# Editing a nanobody against a Bacillota nucleotidyltransferase domain-containing protein

The target was a nucleotidyltransferase domain-containing protein from Bacillota, possibly represented here by a single domain. The site combined a helical surface with neighbouring strand and loop residues.

Target sequence: MIYTIEQIKDKCRKVFDKQNFIKEAYLFGSYARGEATEKSDIDFMIVLNRTVGLEFFGLYHFLQEEFGKNVDVISEKEAYEIMPKSIEKDKVKVY

Starting nanobody (VHH): QVQLVETGGGLVQAGGSLRLSCAASGRTFSDYYMAWFRQAPGTEREFVALIDGDGGTLYADSVKGRFVISRDNDKNMAYLQMNSLKSEDTAIYYCGAVEANRGTLKGPNFGIDYWGQGTQVTVSS

Predicted complex (target, then binder):
């Protein structure tokens, strides 16, 4: 299944609105570039408003349940440490 | 390197209880979050519960209120107390370990670094 960006925004809002640590969220990877296939993971970059630990694992779990497919979740800090130019080029705000 | 061995599975009637144990060997146990997953025939491996190094817990909605994850860092053990068992809890239960300082989660199974071989739990009606 390939979700549209609008479907992703609607579905991720159901998850993110229940969390108190999410400031913003972005897509990156194939979904952000409009190149997603049926096998593509949905790649999220999360902008946190506080330090989290276990809640980050919870977010990952809840997103996978909501979308019924694999997701990848990375914090904004780590995303910019690993792939700053790719994130700036490709990111698409969804929350 | 961490090795994990699950015990405590078996046959139990619906409404009954079982306690699963996971013995960990190798590196410092307290550096890992410990998890239980399960897999029924014909399905993908499903998250059940996770416990951090300090005793904080996370549960799947399907088991919340019935299952209790715990750990004993002195004995390098993790446990899953399963109460009010239902037939849909029938599965192979796997213990997993993931490094506590992860800020990136990828893949279908929380990016778990190490898995046990699993123990069968069968809940009869």
């Amino acid at each position: 299944m390939i979700y549209t960006i609008e479907q992703i925004k609607d579905k991720c809002r159901k998850v993110f609105d229940k969390q108190n640590f999410i400031k913003e969220a972005y897509l990156f990877g194939s979904y952000a570039r409009g190149e997603a296939t049926e096998k593509s993971d949905i790649d999220f970059m999360i902008v946190l408003n506080r330090t989290v630990g276990l809640e980050f694992f919870g977010l990952y779990h809840f997103l996978q349940e909501e979308f019924g497919k694999n997701v990848d979740v990375i914090s904004e800090k780590e995303a910019y440490e690993i792939m700053p130019k790719s994130i700036e080029k490709d990111k698409v705000k969804v929350y | 390197q961490v090795q994990l061995v699950e015990t405590g599975g078996g046959l139990v009637q619906a409404g009954g209880s079982l306690r699963l144990s996971c013995a960990a060997s190798g590196r410092t146990f307290s550096d890992y979050y410990m998890a239980w997953f399960r897999q029924a025939p014909g399905t993908e491996r499903e998250f059940v519960a996770l416990i951090d190094g300090d005793g904080g817990t996370l549960y799947a909605d399907s088991v919340k209120g019935r299952f209790v994850i715990s750990r004993d860092n002195d004995k390098n053990m993790a446990y899953l107390q399963m109460n009010s068992l239902k037939s849909e809890d029938t599965a192979i239960y796997y213990c997993g370990a993931v490094e506590a300082n992860r800020g990136t989660l990828k893949g279908p199974n929380f990016g778990i670094d190490y898995w046990g071989q699993g123990t069968q739990v069968t809940v009869s009606s």

Residues are numbered sequentially along each chain, without an antibody numbering scheme. All structures and binding outcomes were computed, and none was tested experimentally. The starting design could not be placed confidently on the target, and each mutant was made from, and compared with, the best design so far.

## Thr104Ile, Pro108Ser, Asn109Ser and Phe110Gly

Together, the CDR3 edits Thr104Ile, Pro108Ser, Asn109Ser and Phe110Gly left predicted affinity about the same. They enlarged one side chain and removed two rings, probably loosening the loop. Neither design had a reliable pose, so contacts could not be compared, and the starting sequence was kept.

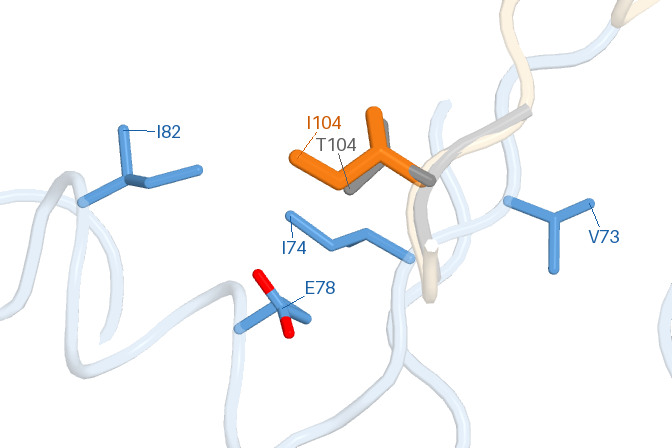
Thr104Ile with target Val73, Ile74, Glu78 and Ile82, showing the old side chain in gray, the new one in orange and target residues in blue. In every panel, a dashed line is a polar contact in that particular model; only those that persist from model to model count as bonds in the text.

## Asp52Arg

Asp52Arg, in CDR2, was predicted to impair binding. It replaced a short acidic side chain with a long basic one, but with the binder's placement uncertain before and after, no contact explained the decline. Asp52 stayed.

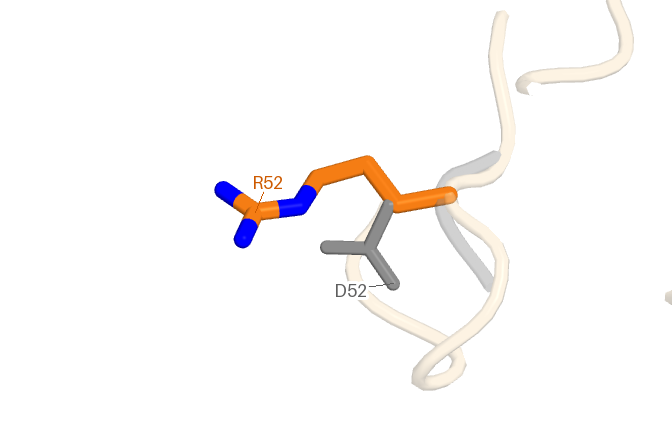
Asp52Arg, with the old binder laid onto the new pose and no target residue near enough to draw.

## Leu105Ile

With Leu105Ile in CDR3, the nanobody was expected to be a stronger binder. A credible pose emerged, in which Ile105 packed against target Phe56, Phe57, Tyr60 and Val73 and made a backbone-to-backbone hydrogen bond with Val73. An aliphatic side chain suits this largely aromatic patch, and branching nearer the backbone may have favored strand-like pairing in this particular loop. This mutant became the best design so far.

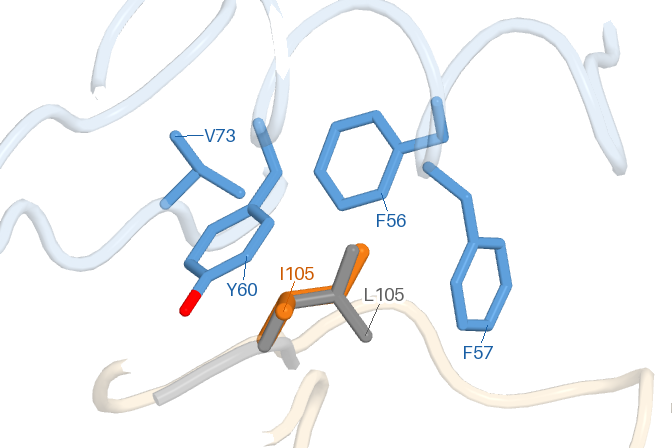
Leu105Ile with target Phe56, Phe57, Tyr60 and Val73.

## Leu50Ile, Asp52Thr, Arg102Asp and Pro108Val

Predicted affinity was far lower after Leu50Ile and Asp52Thr in CDR2 were combined with Arg102Asp and Pro108Val in CDR3. Leu50 had rested on target Leu54 and Phe57, and the Pro108 backbone had hydrogen-bonded to target Tyr60. Asp52 and Arg102 had only grazed target Leu54 and Phe56, respectively. The mutant had no dependable pose and was dropped. Altered packing or loop shape could have been responsible, but no edit was isolated.

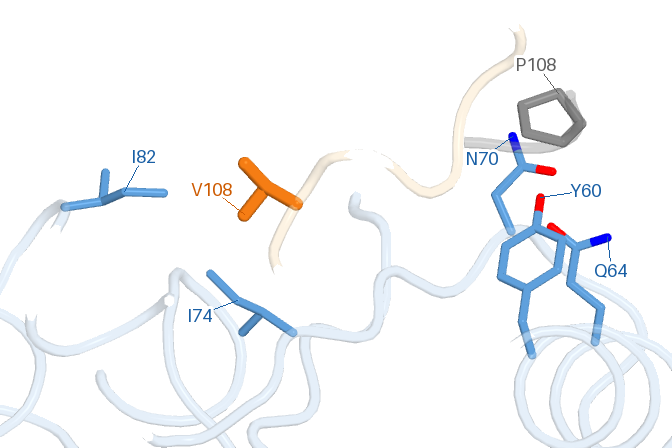
Pro108Val, laid onto the earlier pose, with target Tyr60, Gln64, Asn70, Ile74 and Ile82.

## Phe110Trp

Phe110Trp, in CDR3, was predicted to be harmless but no real help. The larger ring lay against target Phe57, Tyr60 and His61, as phenylalanine had. The backbones of binder Gly103 and Thr104 gained hydrogen bonds to target Glu78, while Ile105 lost its packing on target Val73 and Asn109 its bond to target Tyr60. These shifts may have cancelled out, and the edit was not adopted.

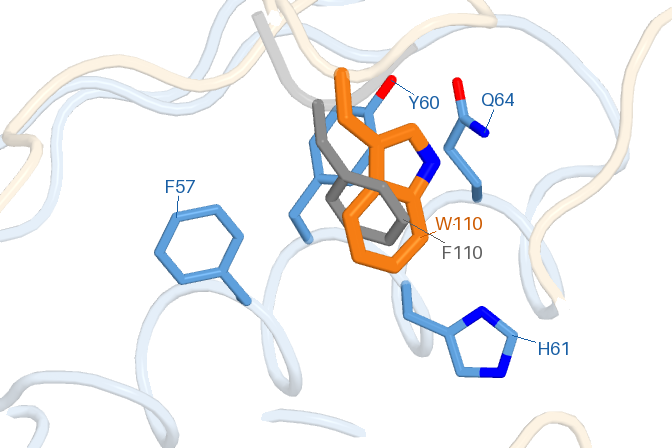
Phe110Trp with target Phe57, Tyr60, His61 and Gln64.

## Leu50Ile, Ile105Leu, Gly107Thr and Phe110Arg

The combination of Leu50Ile, Ile105Leu, Gly107Thr and Phe110Arg was expected to hurt binding. All four original residues had touched the target, including Gly107, whose backbone hydrogen-bonded to target Tyr60 and Asp72. Threonine may have restricted that backbone, and arginine put a charge where a ring had met aromatic partners. The pose became uncertain, no single cause could be identified, and the mutant was discarded.

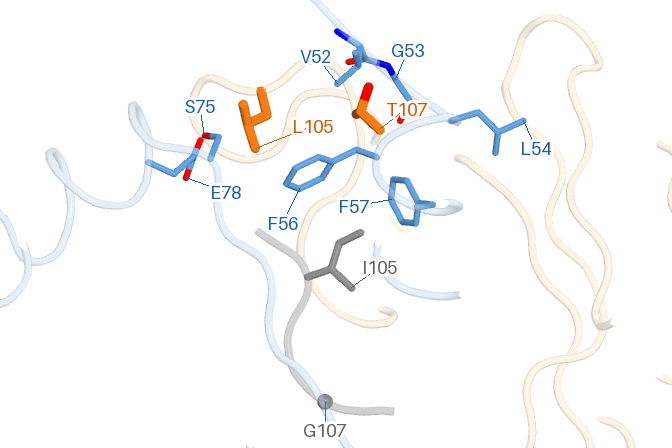
Ile105Leu and Gly107Thr, laid onto the earlier pose, with target Val52, Gly53, Leu54, Phe56, Phe57, Ser75 and Glu78.

## Tyr33Phe, Asp54Glu, Ile105Leu and Asn109Gly

Tyr33Phe, Asp54Glu, Ile105Leu and Asn109Gly gave what was expected to be a much weaker binder. Tyr33 in CDR1 had packed on target Leu54 and Phe57, and the Asn109 backbone had bonded to target Tyr60, whereas Asp54 in CDR2 had no lasting contact. The mutant could not be placed reliably and was set aside. The mostly conservative chemistry offered little explanation, although the set did undo the edit that first produced a pose.

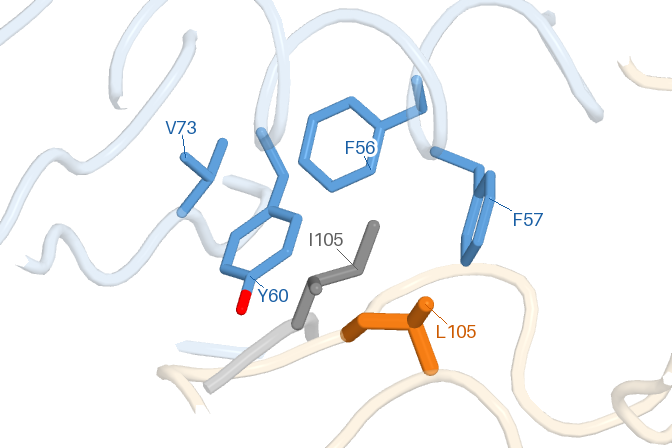
Ile105Leu with target Phe56, Phe57, Tyr60 and Val73.

## Tyr33His, Gly103Phe, Pro108Ile and Phe110Asn

Tyr33His, Gly103Phe, Pro108Ile and Phe110Asn were jointly predicted to be harmful. Two aromatic contact residues became smaller and more polar, and the loop lost its proline. Gly103, which had paired backbone to backbone with target Ser75, acquired a bulky ring that may not have fitted. No convincing pose remained to separate these effects, and none of the edits was kept.

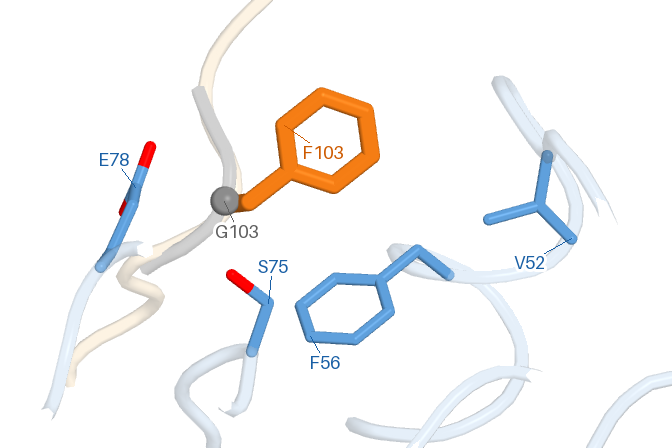
Gly103Phe with target Val52, Phe56, Ser75 and Glu78.

## Leu58Met

On its own, Leu58Met in CDR2 was predicted to impair binding severely. Leucine had packed against target Phe57 and Gly58, and the methionine mutant had no trustworthy pose. Since both side chains are hydrophobic, shape probably mattered: a compact, branched group may sit better over the helix surface exposed by a glycine. Leu58 was retained.

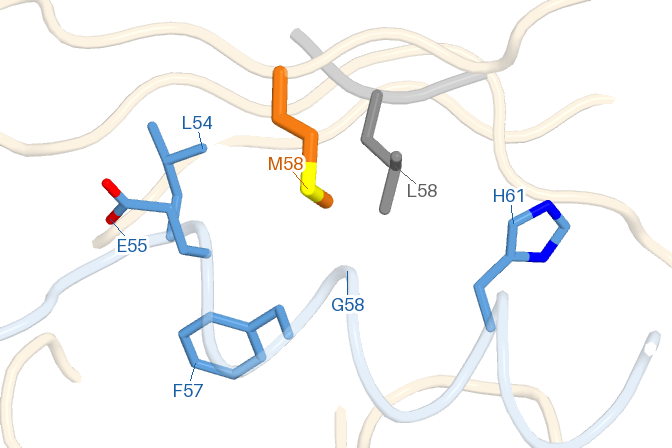
Leu58Met with target Leu54, Glu55, Phe57, Gly58 and His61.

## Tyr33Arg, Gly103Arg, Thr104Leu and Pro108Gln

The mutant carrying Tyr33Arg, Gly103Arg, Thr104Leu and Pro108Gln had lower predicted affinity. It introduced charges where Tyr33 had met hydrophobic residues and Gly103 had approached the target strand, and it enlarged Thr104, which had leaned on target Ile74. Any of these changes, or the loss of proline, might have unsettled the pose, which was no longer well defined. The set was rejected.

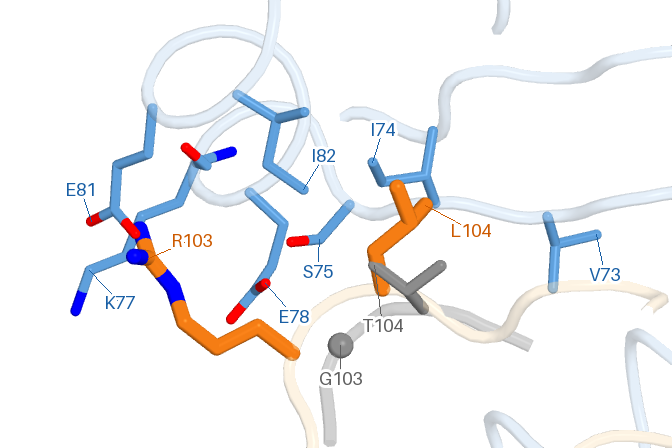
Gly103Arg and Thr104Leu, laid onto the earlier pose, with target Val73, Ile74, Ser75, Lys77, Glu78, Glu81 and Ile82.

## Thr104Val

Thr104Val, in CDR3, was expected to hurt binding. Swapping a hydroxyl for a methyl group preserves shape and would seem to suit packing on target Ile74, yet the binder's placement became unreliable. The contacts did not explain this, and threonine stayed in the best design so far.

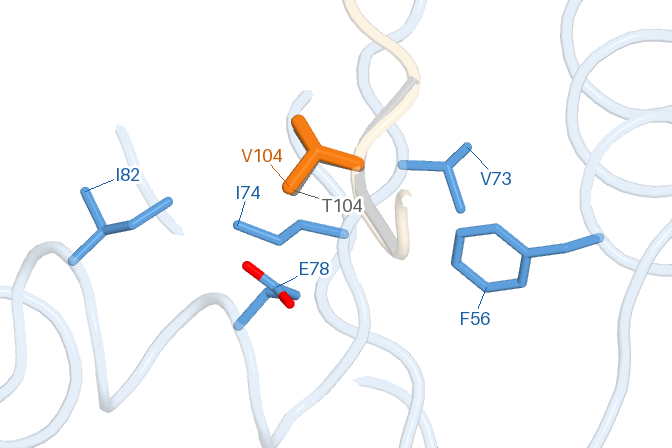
Thr104Val with target Phe56, Val73, Ile74, Glu78 and Ile82.

## Tyr33Phe, Thr104Val, Asn109Gly and Phe110Trp

Tyr33Phe, Thr104Val, Asn109Gly and Phe110Trp were together predicted to improve binding. Phe33 kept the packing on target Leu54 and Phe57 and added Gly53, while Val104 reached target Glu78 as well as Ile74. Trp110 occupied the same aromatic patch as its predecessor. Gly109 made no persistent contact, Ile105 stopped packing on target Val73, and Gly107 lost its bond to target Asp72.

Thr104Val alone had been unfavorable and Phe110Trp alone neutral, so the gain apparently depended on the other two edits or on the combination. All four were carried forward.

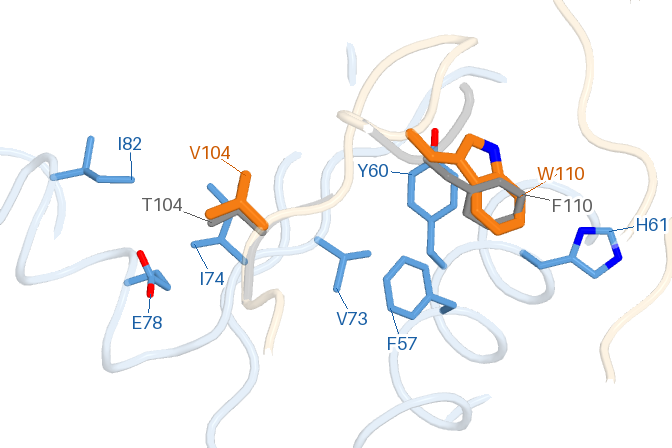
Thr104Val and Phe110Trp with target Phe57, Tyr60, His61, Val73, Ile74, Glu78 and Ile82.

## Leu58Ser

Leu58Ser made the nanobody a far weaker binder in the prediction. Leucine had by now covered target His61 as well as Phe57 and Gly58, a surface that small, polar serine probably could not span. As with methionine, the pose lost definition, suggesting a need for both nonpolar bulk and the proper shape. Leucine was kept.

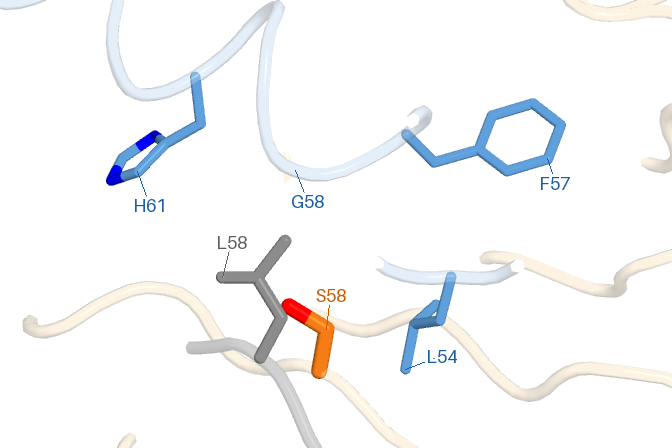
Leu58Ser with target Leu54, Phe57, Gly58 and His61.

## Ile105Leu

Ile105Leu, restoring the starting residue, was predicted to improve binding greatly. Like isoleucine, leucine packed on target Phe56, Phe57 and Tyr60 and paired with the Val73 backbone. The new contact lay elsewhere, a hydrogen bond from binder Trp110 to target Gln64, so leucine may have let the remodelled loop settle differently. Earlier designs with Leu105 had all lacked a reliable pose, which suggests that the preferred isomer depended on the surrounding residues. This mutant became the best design so far.

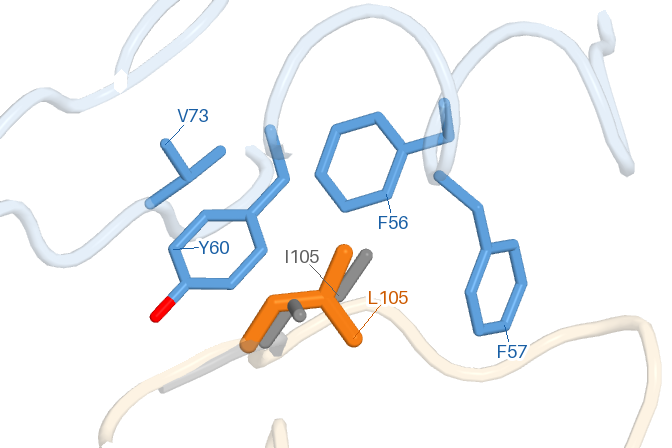
Ile105Leu with target Phe56, Phe57, Tyr60 and Val73.

## Gly56Val, Leu58Arg, Val98Pro and Gly107Asp

Predicted affinity fell steeply with Gly56Val and Leu58Arg in CDR2 plus Val98Pro and Gly107Asp in CDR3. Binder Gly56 had brushed target Leu54, Val98 had packed on target Phe57, and the Gly107 backbone had bonded to target Tyr60. Losing Leu58 was a plausible cause given the single edits there, but replacing two glycines and adding a proline could also have distorted the loops. The mutant lacked a secure pose and was abandoned.

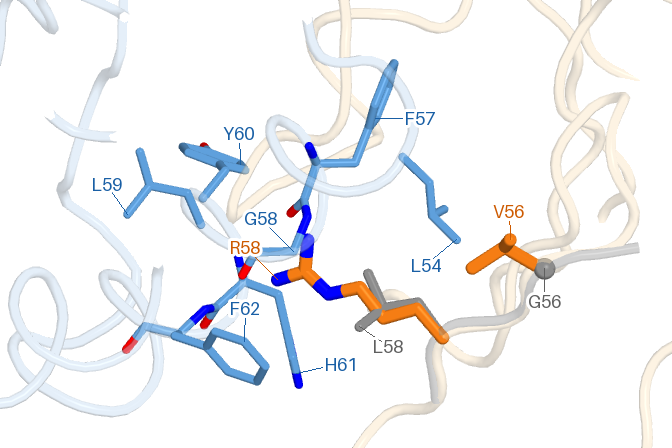
Leu58Arg and Gly56Val, laid onto the earlier pose, with target Leu54, Phe57, Gly58, Leu59, Tyr60, His61 and Phe62.

## Ala100Leu, Arg102Met, Gly107Asn and Trp110Gln

The CDR3 edits Ala100Leu, Arg102Met, Gly107Asn and Trp110Gln were predicted to be very harmful. Ala100 and Arg102 had made only glancing contacts around target Phe57. Glutamine can hydrogen-bond but lacks the broad ring that Trp110 laid on the target helix, and asparagine may have constrained the backbone at Gly107. With the pose unresolved, the effects could not be apportioned, and the edits were not retained.

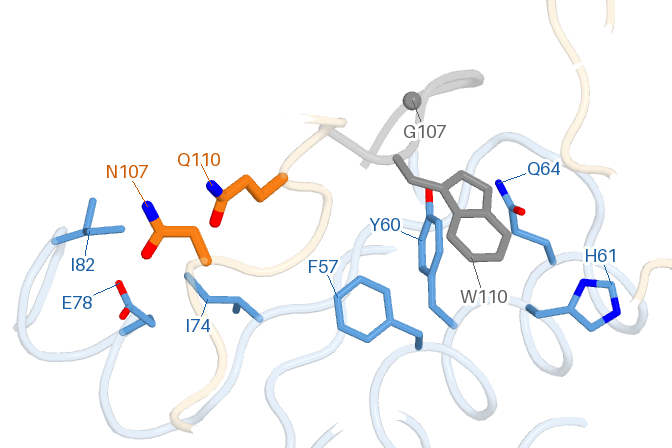
Trp110Gln and Gly107Asn, laid onto the earlier pose, with target Phe57, Tyr60, His61, Gln64, Ile74, Glu78 and Ile82.

## Lys106Asp

Lys106Asp, in CDR3, was expected to hurt binding badly. Lysine had packed against target Asp72. Aspartate still touched that residue but brought two negative charges together, and the bond between binder Trp110 and target Gln64 disappeared. Repulsion probably shifted the loop, and Lys106 was kept.

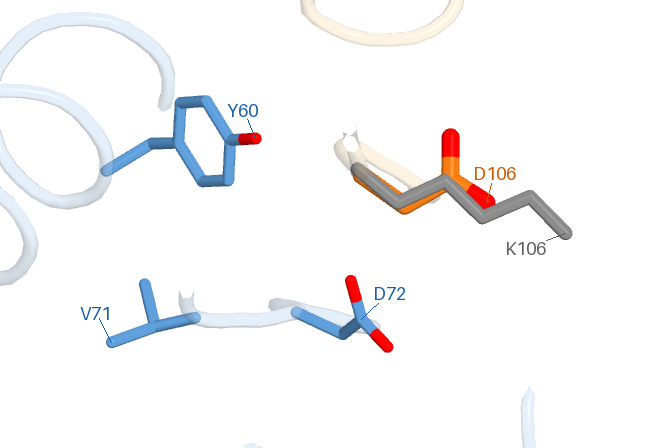
Lys106Asp with target Tyr60, Val71 and Asp72.

## The final design and the target's preferences

The best design overall differed from the start by Tyr33Phe, Thr104Val, Asn109Gly and Phe110Trp, with position 105 back at leucine. It was expected to be a far stronger binder, although its modelled interface was only moderately certain.

Final nanobody: QVQLVETGGGLVQAGGSLRLSCAASGRTFSDYFMAWFRQAPGTEREFVALIDGDGGTLYADSVKGRFVISRDNDKNMAYLQMNSLKSEDTAIYYCGAVEANRGVLKGPGWGIDYWGQGTQVTVSS

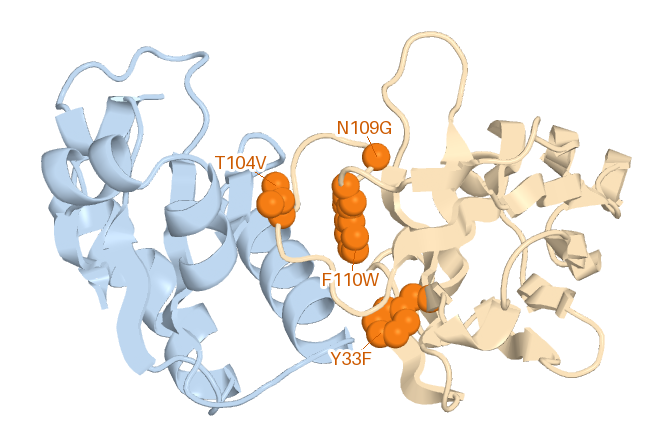
The whole final complex, with the target in pale blue, the binder in pale orange and side chains that differ from the start as orange spheres.

The predictions favored nonpolar coverage of the target helix around Phe57, supplied by binder Phe33, Leu50, Leu58, Val98, Leu105 and Trp110, with framework Phe47 against target His61. Position 58 favored leucine over both methionine and serine. Position 105 suited a branched aliphatic residue, with leucine preferred once the other four edits were present. Position 110 suited an aromatic ring, and tryptophan could also hydrogen-bond to target Gln64.

Along the target strand, the favored design made backbone bonds from Gly103 to Ser75 and from Leu105 to Val73. Val104 lay on target Ile74, though it was favored only alongside other edits, and Lys106 faced target Asp72.

The predictions argued most directly against replacing Leu58 or putting an acidic residue at binder position 106. Replacing Gly103 or Gly107, or making positions 33 or 110 more polar, also accompanied predicted losses once a pose existed, but only in combined mutants, so those cautions are less certain. Framework Asp61 remained near the like-charged target Glu65, a possible liability that no edit tested.